# Side-chain replacements in a nanobody against a DUF2442 protein

A phenylalanine at the very tip of the chain was the most distinctive residue of this site. It ended a tail that, with nearby strands and an acidic loop, formed the surface a nanobody faced on a bacterial DUF2442 domain-containing protein. The structures and binding outcomes here all came from computation, and none was measured.

Target: MYIMDGIVYAGEPTESLEITKVKPLDDMIMLITFSNGETKLFDATILTGPVYEPLKDDKIFKNPVIEYGVITWNNGNIDCSPEYSYKNSYDYPEVSSF

Starting nanobody: QVQLQESGGGSVQAGGSLTLSCAASGYTSSIRIMGWFRQAPGKENEGVAAIDVIFGTTTYADSVKGRFTISRDNAKDTVYLRMNSLKPEDTAIYYCASKSWDSSLGGLVKYWGQGTQVTVSS

Predicted structure:
Amino acid sequence: MYIMDGIVYAGEPTESLEITKVKPLDDMIMLITFSNGETKLFDATILTGPVYEPLKDDKIFKNPVIEYGVITWNNGNIDCSPEYSYKNSYDYPEVSSF
Amino acid sequence: QVQLQESGGGSVQAGGSLTLSCAASGYTSSIRIMGWFRQAPGKENEGVAAIDVIFGTTTYADSVKGRFTISRDNAKDTVYLRMNSLKPEDTAIYYCASKSWDSSLGGLVKYWGQGTQVTVSS
């Protein structure tokens, strides 16, 4: 439990994930590093609906920006939350366990 | 969906050098790790070296550290295993393998090449 701006929050601050790094890959796959230190594989093709249609343009998809711990594209018109991307990402393989 | 083809195997005397190549084809943008395994007669399959194709990090079996080097051609889907100071105990069939993304199978899938023989004579 912690207090921020006079509001009591349940749990530890580290339970509120932020995105710290992103690396877009081919075929709308991307690597996402979260504030807990994990790097995971995210399949962005699961982002469906009209707001996400511009991501099918590789120039837009390959040009993300992290703003306040959130992935954004297209000058902030498209975003994806850290919690959603974390829940829907796959573990990245370690070379040592290959 | 990913095909791997090894080349560069052969016979060499102890102390010699050999470089193996593994060319990937098919859905190569899905590949996350490429590496080498080997199997000597009567022995278990053994990991030799691997490289992360995204981050470039490498790992080696203790038995080959300092003698073998894995590398990747950035412009091609090919990895190399440079083997120096070869010993008779390095004699084996060497297999290329990859770990590649497949969303339909729910993760990463391992693909194997057909193998190439390396023979090190005393």

Numbering runs sequentially along each chain, without an antibody scheme. At the start, the binder's Phe37, Ala50, Ala97 and Lys110 helped surround that terminal residue, target Phe98. Binder Trp101 lay across target Ile29, Leu41, Asp43 and Tyr90, while CDR1 reached target Asp27 and CDR2 met target Tyr92.

## D52N

With D52N in CDR2, the variant was predicted to bind worse than the start. Binder Asp52 had rested against target Tyr92 and hydrogen-bonded to it, whereas the asparagine variant could not be placed reliably. The residues are similar in shape, so the carboxylate, a stronger hydrogen-bond acceptor, probably mattered.

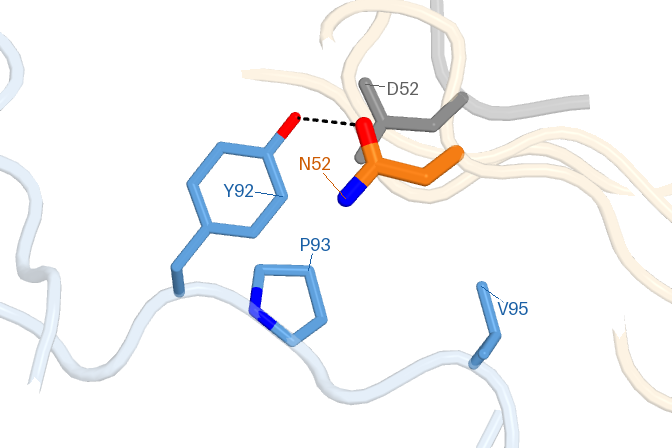
D52N near target Tyr92, Pro93 and Val95, with the old side chain gray, the new one orange and target residues blue. Each close-up shows one of several predicted models, with close polar atoms joined by dashes; the discussion ignores those that don't recur across predictions.

## I51P

I51P made binding less likely, by the model. Binder Ile51 had only grazed target Val95, yet the variant had no dependable pose. Proline lacks a backbone NH and may have disturbed the strand supporting CDR2.

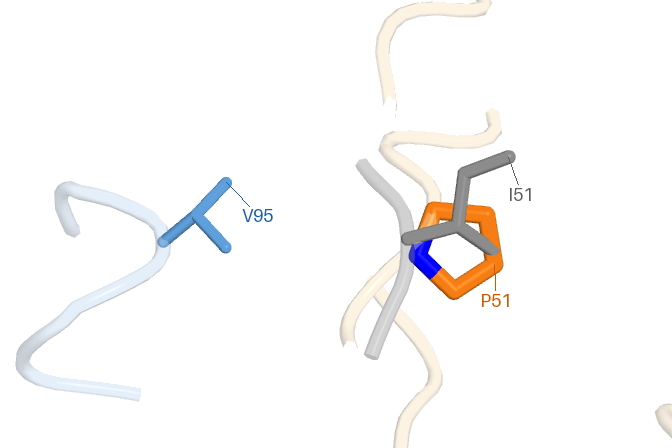
I51P beside target Val95.

## S29N and G35I

The CDR1 pair S29N and G35I was predicted to bind worse. Binder Ser29 had hydrogen-bonded to target Asp27, and Gly35 had brushed target Phe98. Both side chains grew, but with no trustworthy complex, neither could be singled out.

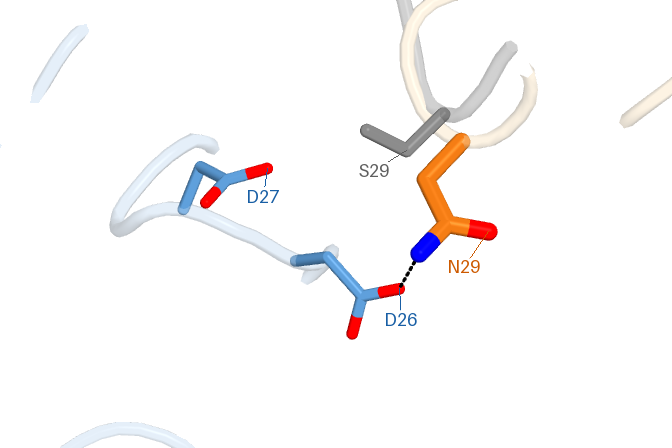
S29N near target Asp26 and Asp27.

## A50T and S103I

Combining A50T with S103I also lowered the modelled likelihood of binding. Binder Ala50 had sat against target Phe98, while Ser103 in CDR3 had no steady partner. Threonine might have crowded the ring, but the pose was too uncertain to apportion the loss.

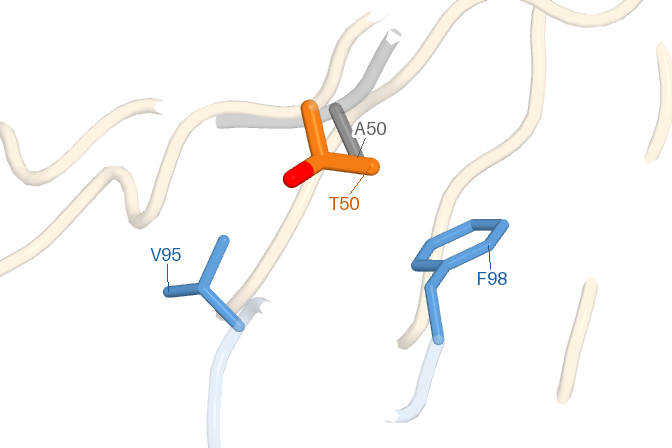
A50T near target Val95 and Phe98.

## S103R

S103R was predicted to bind better and became the running best. Where serine had made no lasting contact, binder Arg103 formed a salt bridge with target Asp43 and hydrogen bonds to target Thr45 and the Asp27 backbone. A long, positive side chain suits this acidic patch, and it apparently outweighed losing binder Ser29's bond to target Asp27 and binder Ile54's contact with target Leu25.

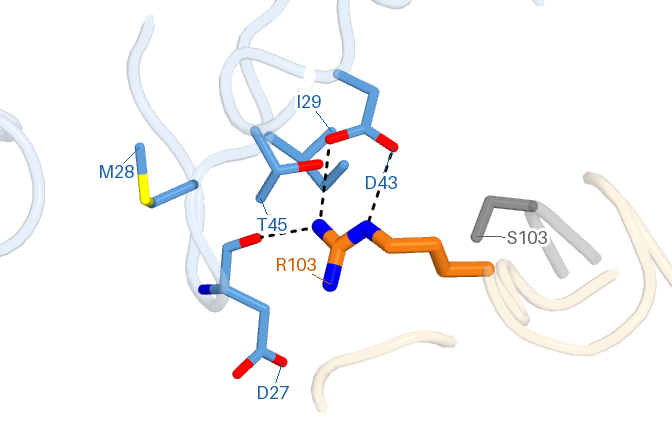
S103R among target Asp27, Ile29, Asp43 and Thr45.

## A97D

The A97D variant was less likely to bind than the running best, by the model. Binder Asp97 still touched target Phe98, but binder Phe37 and Lys110 no longer did, although Arg32 gained target Leu41. A carboxylate probably sat poorly beside a hydrophobic ring at the negatively charged chain end.

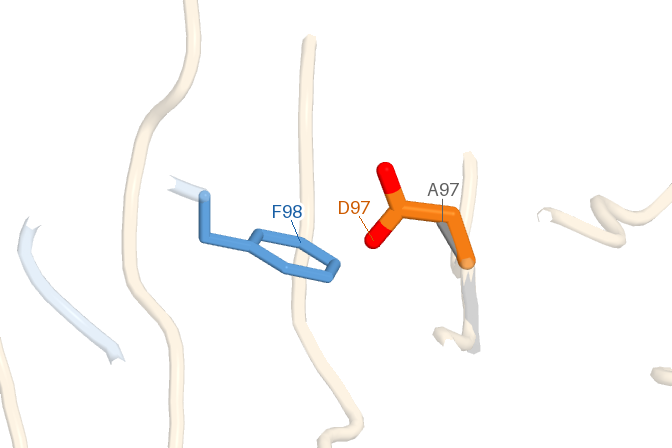
A97D beside target Phe98.

## T59Q

T59Q left predicted binding about the same and was not kept. Glutamine met target Val95 and Ser96 just as threonine had. Added contacts elsewhere, including binder Ile33 with target Glu94, brought no evident advantage.

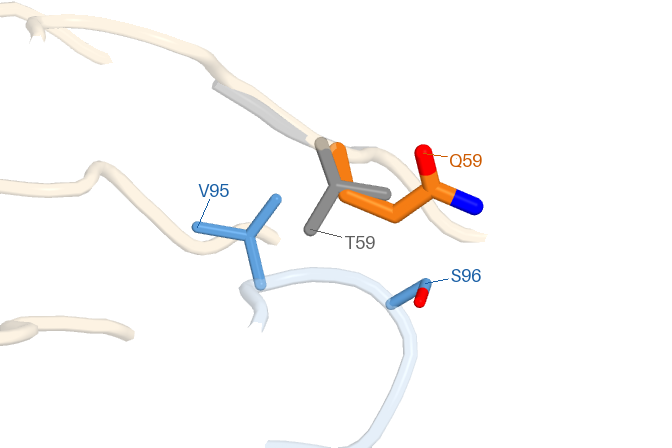
T59Q beside target Val95 and Ser96.

## F55P

Predicted binding was worse with F55P. Binder Phe55 had lain against target Leu31 and Tyr92, and proline held neither. The loss probably reflected the missing aromatic surface, perhaps with a change in loop shape.

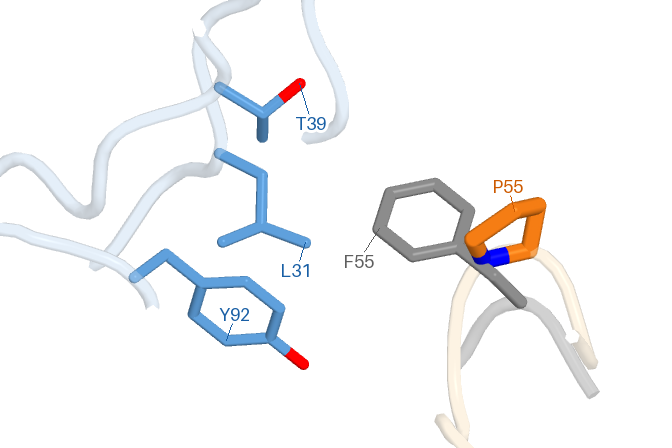
F55P near target Leu31, Thr39 and Tyr92.

## R103A and K110V

Together, R103A and K110V made binding far less likely, by the model. Binder Ala103 lost the arginine's links to target Asp27, Asp43 and Thr45, and Val110 lost the lysine's contact with target Phe98. Both replacements removed reach and positive charge, and their shares could not be separated.

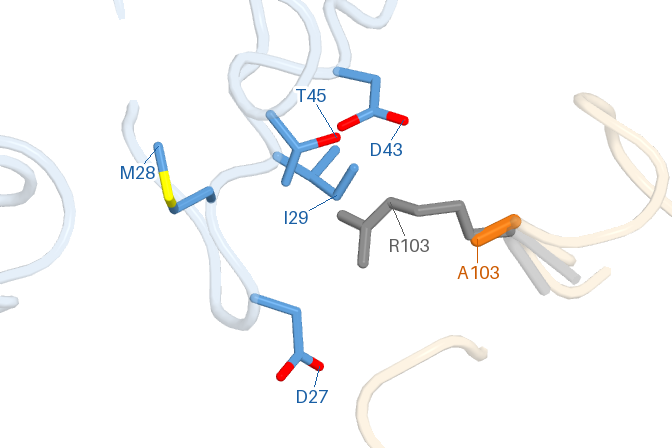
R103A near target Asp27, Asp43 and Thr45.

## G35Q

For G35Q the prediction was better binding, and it joined Arg103 in the running best. Glycine had scarcely reached target Phe98, whereas binder Gln35 met the residue and hydrogen-bonded to the target Ser97 backbone. Binder Ile33, Ala97 and Lys99 gave up their Phe98 contacts, while Asp52 gained target Val95 and Ile54 gained target Leu25 and Leu31. The glutamine seemed to fill available space and reseat the tail.

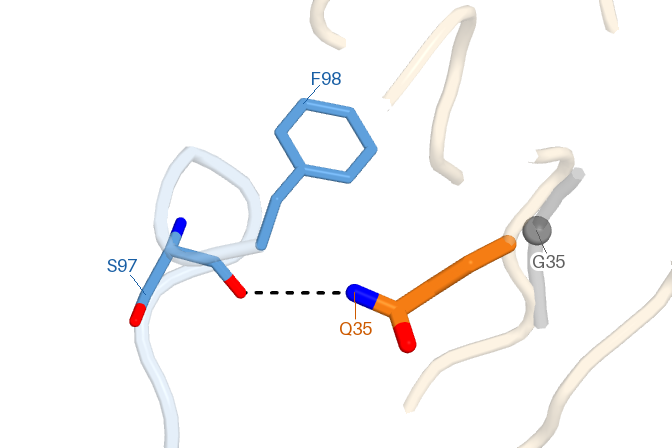
G35Q beside target Ser97 and Phe98.

## T57D and L108I

A variant with T57D and L108I was more likely to bind, by the model, and both were carried forward. Binder position 57 still only skimmed target Val95, and position 108 still rested on target Pro93. Binder Phe55 picked up target Thr39, but the contacts did not clearly explain the gain or assign it to either replacement.

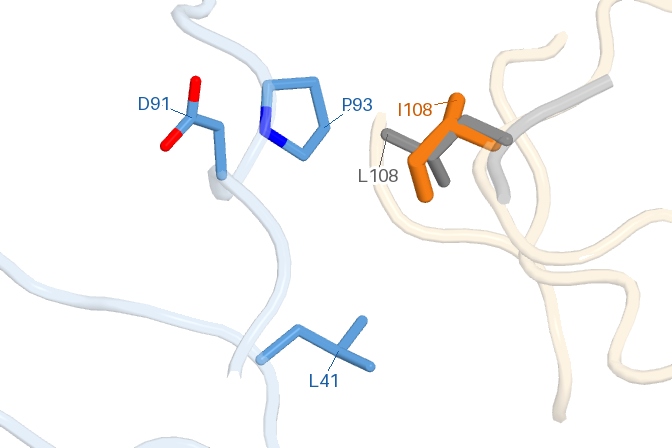
L108I near target Leu41, Asp91 and Pro93.

## R103S

The reversion R103S was predicted to bind worse. Serine only brushed target Asp43, giving up the salt bridge and the bond to the target Asp27 backbone, and binder Phe55 lost target Thr39. This supported a continuing contribution from the arginine.

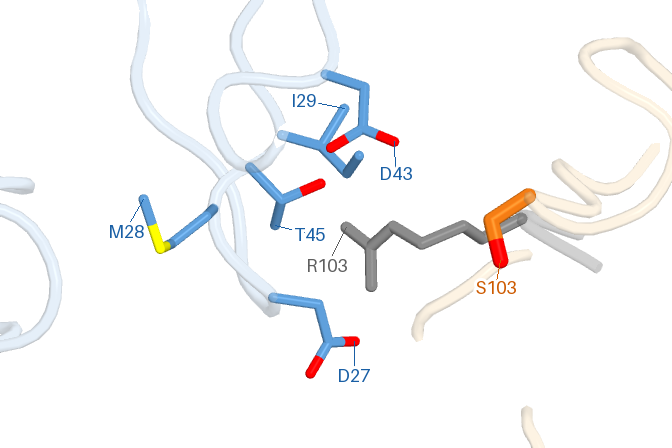
R103S near target Asp27, Asp43 and Thr45.

## D52A and R103L

With D52A and R103L, modelled binding was far worse, and no reliable pose emerged. Alanine could not supply the hydrogen bond to target Tyr92, nor leucine the salt bridge to target Asp43. Losing polar anchors in separate loops was a plausible cause.

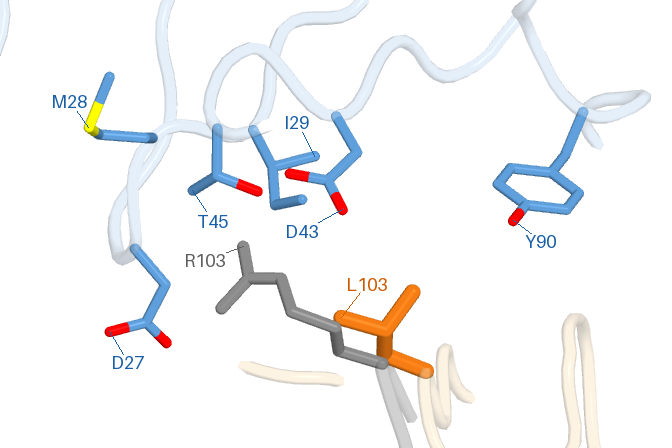
R103L near target Asp27, Asp43 and Tyr90.

## R103S and I108L

Reverting both positions, with R103S and I108L, gave far worse predicted binding. The arginine's bonds vanished again, while binder Leu108 kept target Pro93. Binder Ile54, Phe55 and Trp101 lost target Leu31, Thr39 and Asp43, respectively. The drop exceeded that for R103S alone, suggesting that isoleucine's branching helped seat CDR3, at least in this background.

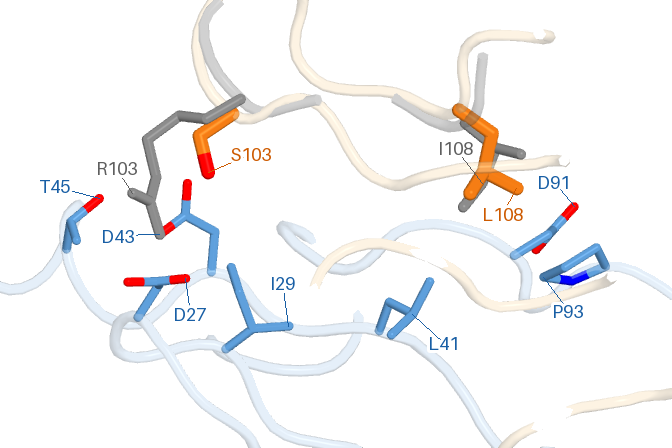
R103S and I108L near target Asp27, Leu41, Asp43 and Pro93.

## I54V

I54V made no appreciable difference to predicted binding, so isoleucine stayed. The shorter valine kept target Lys23 but lost Leu31, and binder Phe55 let go of target Thr39. Those contacts appeared dispensable.

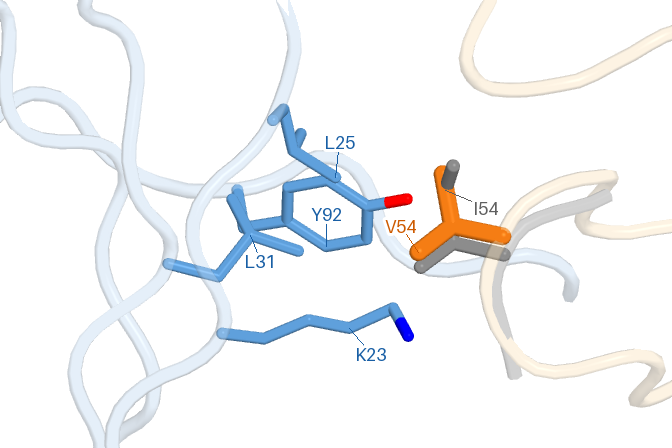
I54V near target Lys23, Leu25 and Leu31.

## T59S

The T59S variant was about as likely to bind as the running best, by the model, and was not adopted. Serine retained target Val95 and Ser96 but lost the Phe98 contact that threonine had acquired. As with glutamine, the position seemed tolerant of a change in size.

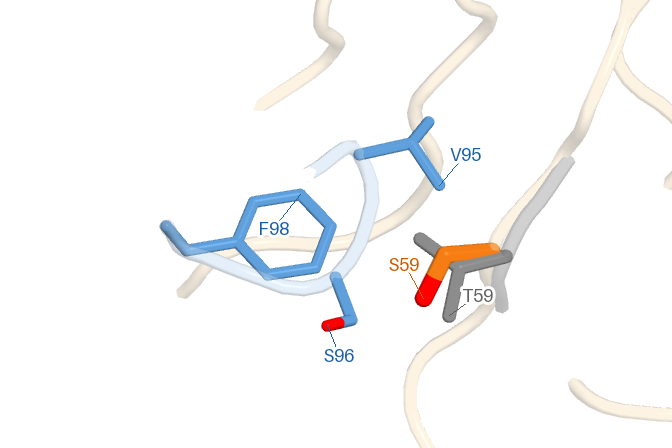
T59S near target Val95, Ser96 and Phe98.

## Q35L and W101Y

Pairing Q35L with W101Y left predicted binding essentially level, and neither was retained. Binder Leu35 traded the bond to target Ser97 for contact with Phe98. Binder Tyr101 covered the same target residues as tryptophan and added a hydrogen bond to Asp43. Each replacement may have been tolerated, or a gain may have offset a loss.

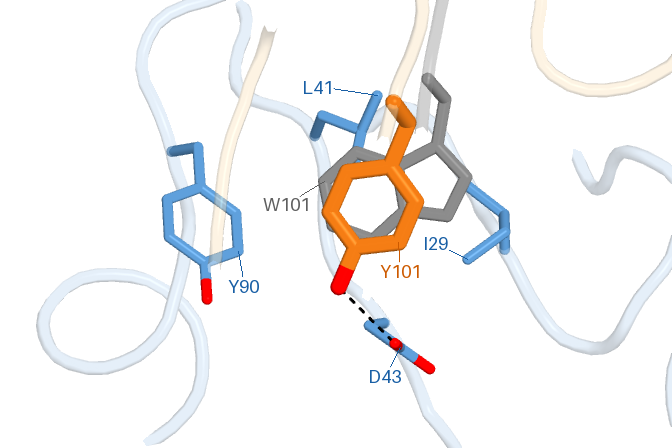
W101Y among target Ile29, Leu41, Asp43 and Tyr90.

## D52G

D52G was predicted to bind far worse. Glycine abandoned target Tyr92 and hardly reached Val95. Elsewhere, binder Gln35 lost its bond to target Ser97 and Trp101 lost target Leu41, although Arg103 regained a bond to target Thr45. With D52N, this suggested that the aspartate helped position the wider interface.

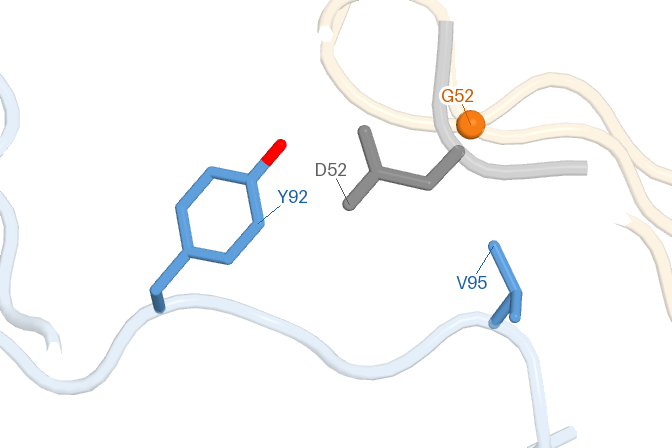
D52G near target Tyr92 and Val95.

## What the predictions favored

The best design overall carried G35Q, T57D, S103R and L108I. It was predicted to bind far better than the start, with a confidently modelled interface.

Final nanobody: QVQLQESGGGSVQAGGSLTLSCAASGYTSSIRIMQWFRQAPGKENEGVAAIDVIFGDTTYADSVKGRFTISRDNAKDTVYLRMNSLKPEDTAIYYCASKSWDRSLGGIVKYWGQGTQVTVSS

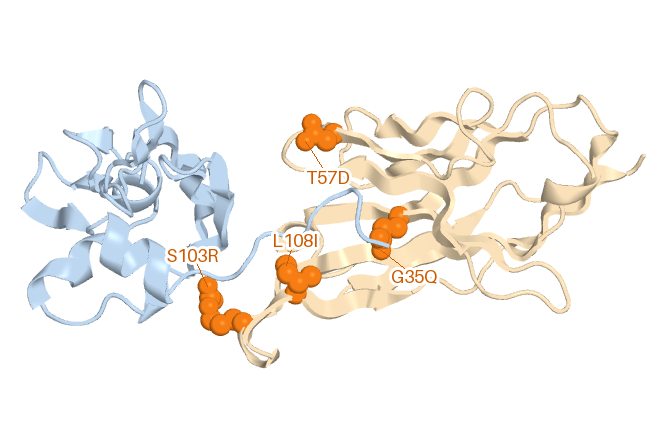
The final complex, with the target pale blue, the binder pale orange and side chains that differ from the start as orange spheres.

The predictions favored polar anchors flanking hydrophobic contacts. Binder position 52 called for aspartate facing target Tyr92, and position 103 for arginine reaching target Asp43 and the Asp27 backbone. Glutamine at binder position 35 suited the target's tail better than glycine, though leucine was tolerated alongside W101Y.

The favored hydrophobic groups on the binder were phenylalanine at 55 against target Leu31 and Tyr92, an aromatic ring at 101 over target Ile29, Leu41 and Tyr90, and probably isoleucine at 108 on target Pro93. Binder positions 54 and 59 accepted the modest changes tried. The predictions argued against proline at binder positions 51 or 55, aspartate at 97 beside target Phe98, and removal of the charge at either 52 or 103.